The binder covers a mostly helical surface of N utilization substance protein B from Enterobacteriaceae, where aromatic and aliphatic side chains lie among charged ones and loops add to the site. The binder is a nanobody, with binding loops CDR1, CDR2 and CDR3. All structures and binding effects described here are computed predictions, not laboratory results.

Target sequence: MLNTSFLAEQDVKDVDVLYFRELLAGVATNTAYLDGLMKPYLSRLLEELGQVEKAVLRIALYELSKRSDVPYKVAINEAIELAKSFGAEDSHKFVNGVLDKAAPVIRPNKK

Starting nanobody: EVQLVESGGGLVQPGGSLTLSCAASGFNFEYSRMAWYRQAPGKKRELVAYIDYSDKTNYMDSVKGRFTISRDNAKNSVYLQMNSLRAEDTAVYYCAKISLFALVLGNDSLIYWGQGTLVTVSS

The two are predicted to dock like this:
Amino acid sequence: MLNTSFLAEQDVKDVDVLYFRELLAGVATNTAYLDGLMKPYLSRLLEELGQVEKAVLRIALYELSKRSDVPYKVAINEAIELAKSFGAEDSHKFVNGVLDKAAPVIRPNKK
Amino acid sequence: EVQLVESGGGLVQPGGSLTLSCAASGFNFEYSRMAWYRQAPGKKRELVAYIDYSDKTNYMDSVKGRFTISRDNAKNSVYLQMNSLRAEDTAVYYCAKISLFALVLGNDSLIYWGQGTLVTVSS
């Protein structure tokens, strides 16, 4: 739910808002592909992941696979930060463990 | 533990200049978005400028052309060069570490703050 009290901040952040919306649309239209990228590295069924963990992994994998302009370590760092902010206490450790295995396969040069 | 330590605030005449500095530690600085916020007495804290991991910058309208945000990844530091200062720039200035989602959603609980440094612009 967007807080209208931040309209002045929206003006400064317009480019980031557009990028954020692109991320959401890209994830929404590529869900099966992104889930396929993570499945080999999950310690439990995809259906058993928390909603935050699943969303964060999908966003990171979208950036790693579809946005070469986003650096490898930035995509991973943002995912860990999101998991800390919105997930359960240990979600960031789980997200880090999955990405530590999946990300090098997607970007072997780690760029 | 994220730590942000501001310095460089002080008293300055209208039309003068100041450089604020923020030393950062406890996180991967080079991959982070950094910002300066300010809070004038009786007003809400507002975003002044931000800089992302690739040195792309944005500014609030009232400071464009007068203020410059920059970063130095080797020193884990972010700076705010403030020129042509005016009385309305008087505020406590805060260094902040933000994520894209904190920035877009406006959720202050997702922002790591420094202690602030006071800038007073007065004759």

Residues are numbered sequentially along each chain, not by an antibody scheme. Each trial modifies the best design so far and is compared with it.

## Trial 1: position 97

In CDR3, the binder's Lys97 forms a salt bridge with target Glu81. What does p.Lys97Tyr do?

Prediction: Computed binding goes down, and the starting design stays. The variant cannot be placed reliably on the target, but neutral tyrosine probably makes a poorer partner for the glutamate.

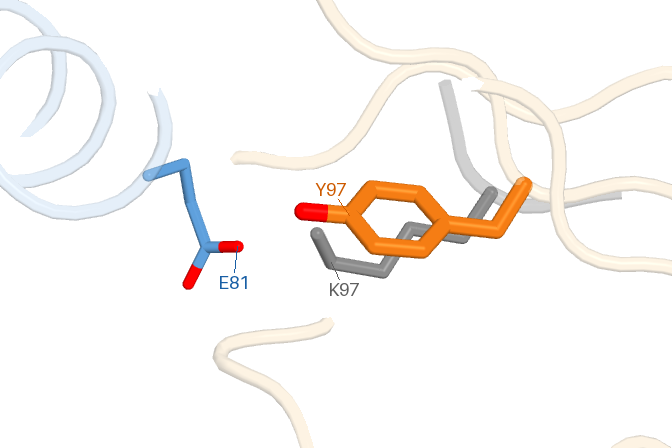
The p.Lys97Tyr site, with the old side chain in gray, the new one in orange and target Glu81 in blue. Here and below, any dashes link polar atoms that lie close in one sampled model; the text goes by what most predictions agree on, which may be fewer bonds.

## Trial 2: position 104

Val104 of CDR3 rests against target Asp16, Val17 and Phe20. How does p.Val104Ile fare?

Prediction: Computed binding falls, so valine stays. No dependable complex emerges. Isoleucine is only one carbon larger, which suggests that extra bulk is awkward here.

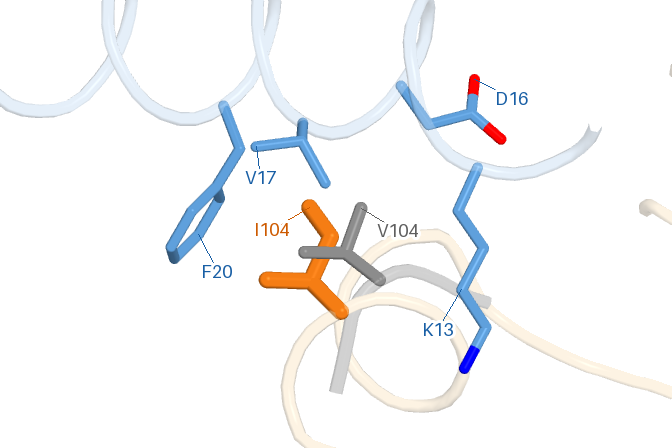
The p.Val104Ile site with target Lys13, Asp16, Val17 and Phe20.

## Trial 3: positions 33 and 108

Arg33 in CDR1 makes a salt bridge with target Glu78, while Asp108 in CDR3 has no lasting target contact. What follows from p.Arg33Glu/p.Asp108Phe?

Prediction: The pair lowers computed binding and is dropped. The bound arrangement is uncertain. A glutamate facing target Glu78 could be repelled, though either replacement may be responsible.

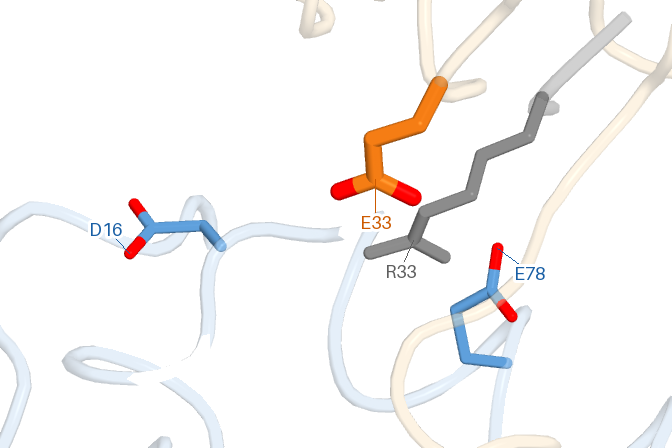
The p.Arg33Glu site with target Asp16 and Glu78.

## Trial 4: position 100

Leu100 of CDR3 lies against target Asp16 and Tyr19. What happens with p.Leu100Phe?

Prediction: Computed binding goes up, and the replacement is carried forward. Phenylalanine keeps those contacts, reaches target Phe20 and makes a backbone hydrogen bond to target Glu78. As the binder resettles, its Leu105 also meets Phe20, although its Asn58 loses a hydrogen bond to target Val12 and its Leu103 leaves Asp16. The broad ring probably fits the aromatic patch better than leucine.

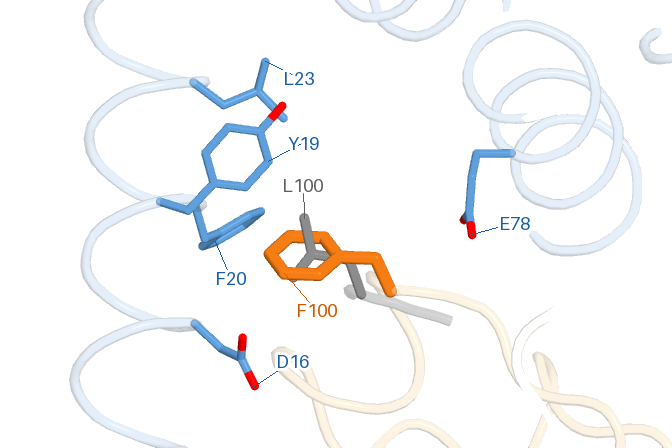
The p.Leu100Phe site with target Asp16, Tyr19, Phe20, Leu23 and Glu78.

## Trial 5: position 112

Tyr112 in CDR3 leans on target Glu81 and hydrogen-bonds to it. What comes of p.Tyr112His?

Prediction: Computed binding holds about level, and tyrosine stays. The binder moves, and histidine only grazes Glu81, suggesting that the tyrosine's contacts are not decisive.

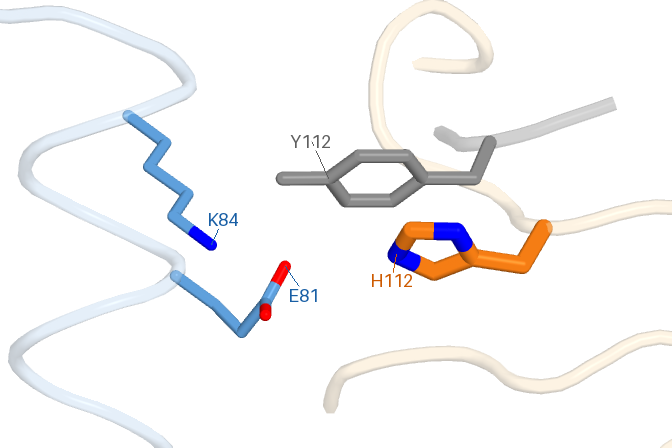
The p.Tyr112His site with target Glu81 and Lys84.

## Trial 6: position 109

Ser109 of CDR3 just brushes target Ser85. What is the effect of p.Ser109Ala?

Prediction: Serine is retained, because computed binding goes down. Alanine's contact with Ser85 is similarly faint, but the binder repositions: its Asn58 meets target Lys13 and its Val104 leaves target Asp16. The hydroxyl may help shape the loop, though the direct contacts do not explain the loss.

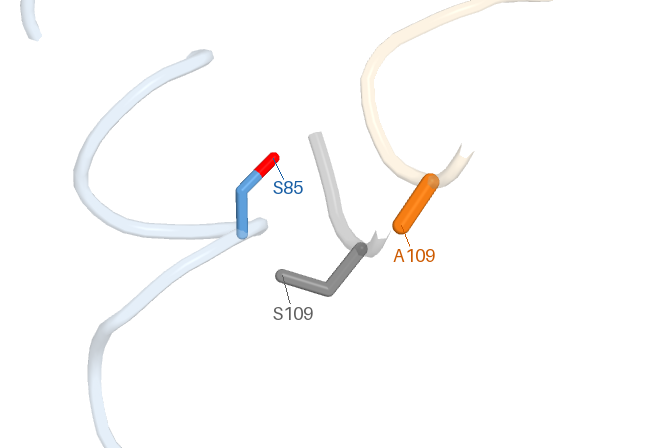
The p.Ser109Ala site with target Ser85.

## Trial 7: position 104

The binder's Val104 now touches target Asp16 and Phe20. How does the design respond to p.Val104Arg?

Prediction: Computed binding drops, and arginine is set aside. It lies against target Val17 and Phe20 in an altered fit. Binder Arg33 gains a salt bridge to target Asp16, and binder Ser109 and Leu110 engage target Ser85 and Leu82 respectively, but binder Leu105 loses Phe20. A long, charged side chain may disturb this nonpolar packing.

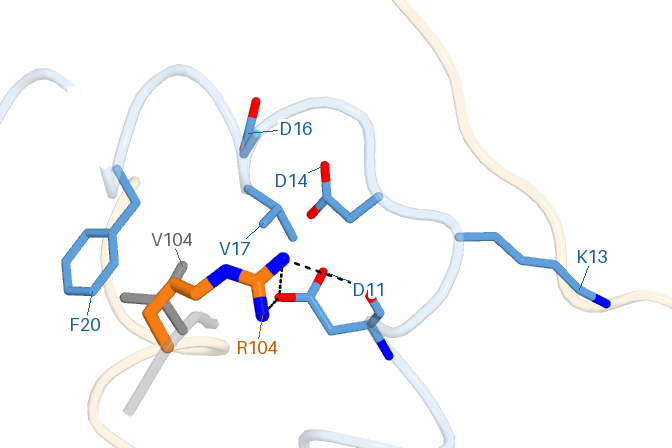
The p.Val104Arg site with target residues including Asp16, Val17 and Phe20.

## Trial 8: position 56

Lys56 in CDR2 has no consistent partner on the target. What does p.Lys56Arg bring?

Prediction: Computed binding rises, and arginine joins the best design so far. It only skims target Lys13, but a change in seating brings binder Asn58 against that lysine and binder Phe101 against target Ile59. With the charge unchanged, the benefit is probably indirect.

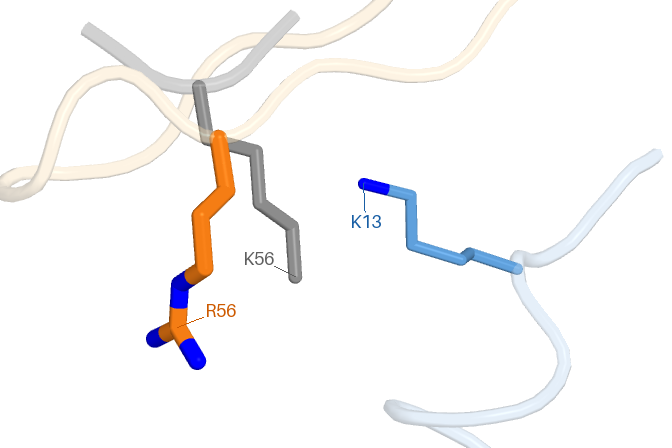
The p.Lys56Arg site with target Lys13.

## Trial 9: position 53

Tyr53 of CDR2 sits against target Pro71 and Val74. Where does p.Tyr53Leu lead?

Prediction: Computed binding goes down sharply, so tyrosine remains. There is no trustworthy structure to inspect, but a flat ring may cover the proline and valine in a way that branched leucine cannot.

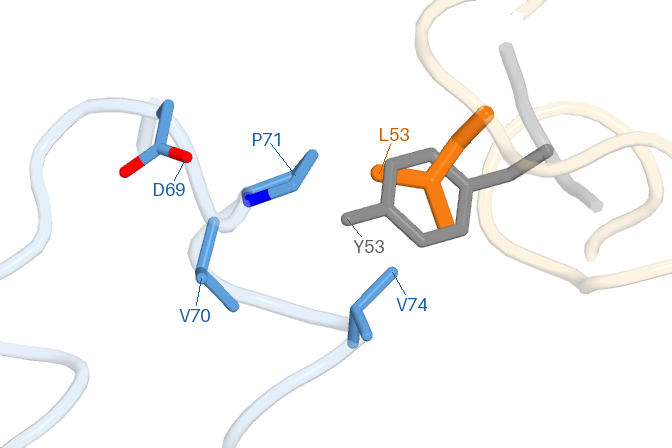
The p.Tyr53Leu site with target Asp69, Val70, Pro71 and Val74.

## Trial 10: positions 50 and 104

Tyr50 in CDR2 hydrogen-bonds to target Asp16 and the backbone of target Lys13, while binder Val104 contacts target Phe20. What results from p.Tyr50Trp/p.Val104Tyr?

Prediction: Together they bring computed binding down, and neither is kept. Tryptophan loses those hydrogen bonds and scarcely reaches target Val12 and Asp16, while the new tyrosine meets target Val17 and Phe20. The binder shifts: its Arg33 trades target Glu78 for Asp16, its Ser109 bonds to target Ser85, and its Phe101 leaves target Ile59. Lost hydrogen bonds, added bulk or both could be the cause.

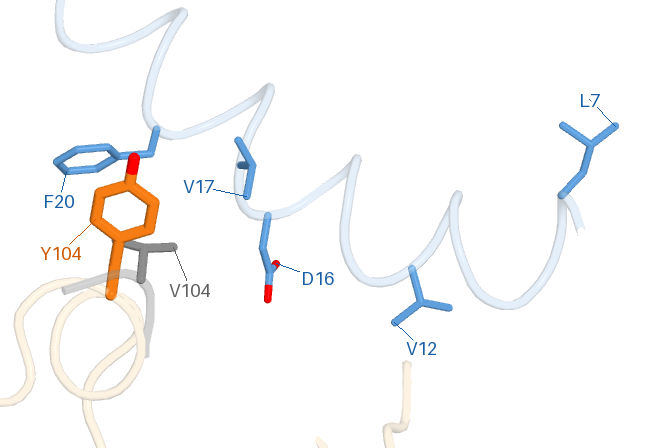
The p.Val104Tyr site with target Leu7, Val12, Asp16, Val17 and Phe20.

## Trial 11: position 100

Binder Phe100 contacts target Asp16, Tyr19 and Phe20, and its backbone bonds to target Glu78. What does p.Phe100Leu do?

Prediction: A large fall in computed binding leaves phenylalanine in place. The leucine variant has no reliable placement. This supports the ring's value, although the contacts do not explain why the loss exceeds the gain in trial 4.

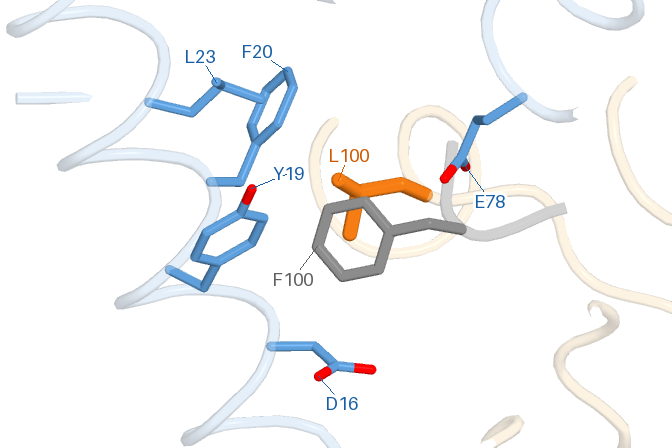
The p.Phe100Leu site with target Asp16, Tyr19, Phe20, Leu23 and Glu78.

## Trial 12: positions 33 and 106

Binder Arg33 forms its salt bridge with target Glu78, and Gly106 in CDR3 lightly brushes target Gln10. How does p.Arg33Tyr/p.Gly106Pro fare?

Prediction: Computed binding goes up greatly, and both replacements are carried forward. Tyrosine only grazes Glu78, and proline has no persistent target contact. In the adjusted complex, binder Ser99 hydrogen-bonds to Glu78 and binder Tyr59 makes a backbone hydrogen bond to target Lys13. However, binder Lys64 nears the like charge of Lys13, and binder Phe101 leaves target Ile59. Proline may stiffen CDR3 in a useful shape, or tyrosine may allow better seating; their contributions cannot be separated.

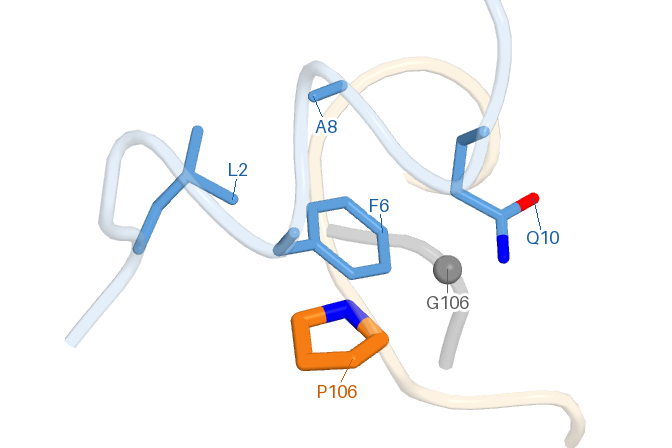
The p.Gly106Pro site with target Leu2, Phe6, Ala8 and Gln10.

## Trial 13: position 100

Binder Phe100 still lies against target Asp16, Tyr19 and Phe20, with its backbone bonded to target Glu78. What happens with p.Phe100Pro?

Prediction: Computed binding falls steeply, and the replacement is discarded. No convincing complex is modelled. Proline lacks both the aromatic ring and a backbone amide hydrogen, so packing and hydrogen bonding probably suffer together.

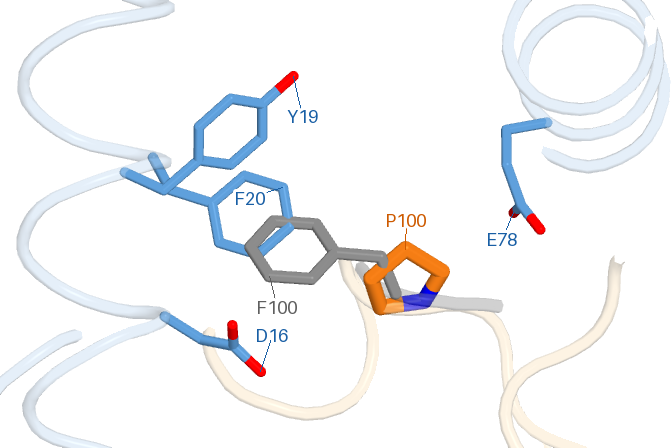
The p.Phe100Pro site with target Asp16, Tyr19, Phe20 and Glu78.

## Trial 14: position 100

With the ring of binder Phe100 against target Asp16, Tyr19 and Phe20, what is the effect of p.Phe100Met?

Prediction: Computed binding goes far down, so phenylalanine stays. Methionine touches target Tyr19 and Glu78 and keeps the backbone hydrogen bond, but loses Asp16 and Phe20. Binder Phe101 and Leu103 pick up Glu78 and Asp16 respectively, while binder Tyr59 loses its bond to target Lys13. A flexible nonpolar chain apparently cannot stand in for the ring.

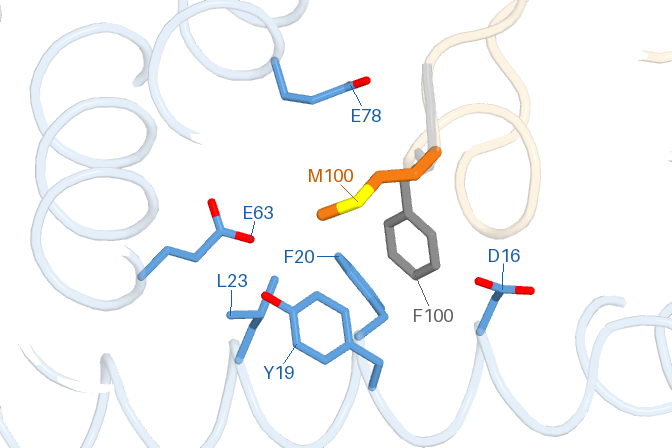
The p.Phe100Met site with target residues including Asp16, Tyr19, Phe20 and Glu78.

## Trial 15: position 108

Asp108 of CDR3 makes no sustained contact with the target. What comes of p.Asp108Pro?

Prediction: Computed binding is essentially unchanged, and aspartate is retained. Proline finds no regular partner either, and binder Leu110 loses touch with target Leu82. Lying outside the contact surface may explain why proline is tolerated.

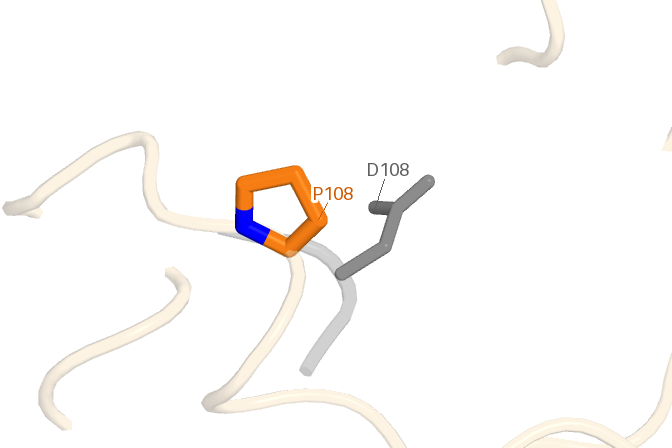
The p.Asp108Pro site, with no target residue near enough to draw.

## Trial 16: position 101

Phe101 in CDR3 nestles against target Phe20, Leu23 and Leu82. What does p.Phe101Trp bring?

Prediction: The replacement sends computed binding down and is not adopted. Tryptophan keeps those partners and adds target Ile59, but binder Tyr59 and Ser99 lose their hydrogen bonds to the target, and binder Val104 leaves target Asp16. Accommodating the larger ring seems to cost more than it gains.

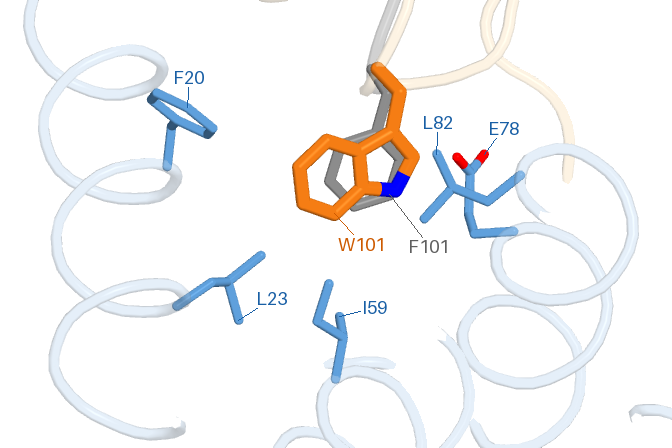
The p.Phe101Trp site with target Phe20, Leu23, Ile59, Glu78 and Leu82.

## Trial 17: positions 100 and 110

In CDR3, Phe100 touches target Asp16, Tyr19 and Phe20, while binder Leu110 touches target Leu82, Ser85 and Phe86. What follows from p.Phe100His/p.Leu110His?

Prediction: Computed binding drops a long way, and neither replacement is kept. Binder His100 hydrogen-bonds to Asp16 and retains Tyr19 and the backbone bond to target Glu78, but loses Phe20. Binder His110 holds only Ser85. The binder moves, its Phe101 reaching Glu78 and its Val104 reaching target Val17, while its Asn58, Tyr59 and Lys64 part from target Lys13. Polar histidines probably cover these nonpolar patches poorly, though neither can be blamed alone.

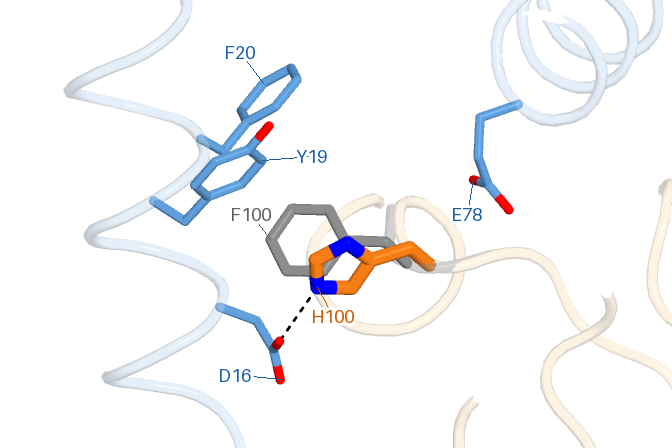
The p.Phe100His site with target Asp16, Tyr19, Phe20 and Glu78.

## The resulting design

The overall best design comes from trial 12 and carries p.Arg33Tyr/p.Lys56Arg/p.Leu100Phe/p.Gly106Pro. Its computed binding is far above that of the starting nanobody, and its interface is predicted with confidence.

Final sequence: EVQLVESGGGLVQPGGSLTLSCAASGFNFEYSYMAWYRQAPGKKRELVAYIDYSDRTNYMDSVKGRFTISRDNAKNSVYLQMNSLRAEDTAVYYCAKISFFALVLPNDSLIYWGQGTLVTVSS

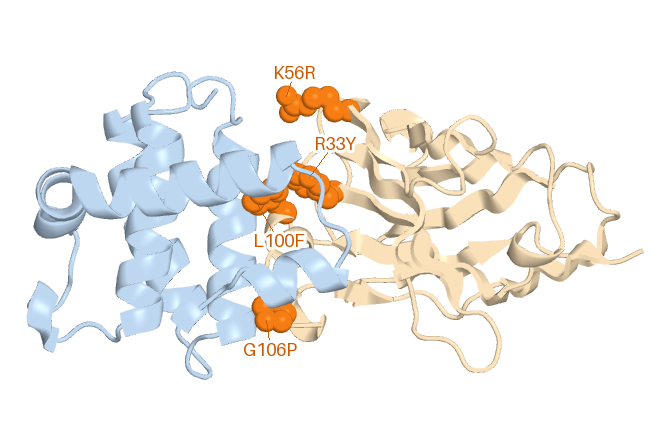
The whole final complex, with the target pale blue, the binder pale orange and side chains that differ from the start as orange spheres.

## What does this target want from a binder?

The predictions favor a nonpolar CDR3 fitted to target Tyr19, Phe20, Leu23, Leu82 and Phe86. On the binder, that means phenylalanine at 100 and 101 and compact valine at 104, supported by leucines at 105 and 110. In CDR2, they favor aromatic Tyr53 against target Pro71 and Val74.

Around this core, the favored design gives the target's acidic residues polar partners: binder Lys97 pairs with target Glu81, and binder Tyr50 and Ser99 hydrogen-bond to target Asp16 and Glu78 respectively. Binder Arg56, Ser109 and the combination of Tyr33 with Pro106 are also favored, possibly through loop shape and seating.

For computed binding, the changes to avoid are removing the ring at binder position 53, replacing phenylalanine at 100, enlarging 101 or 104, and giving up the positive charge at 97. Histidine at 112 and proline at 108 are tolerated but bring no predicted gain.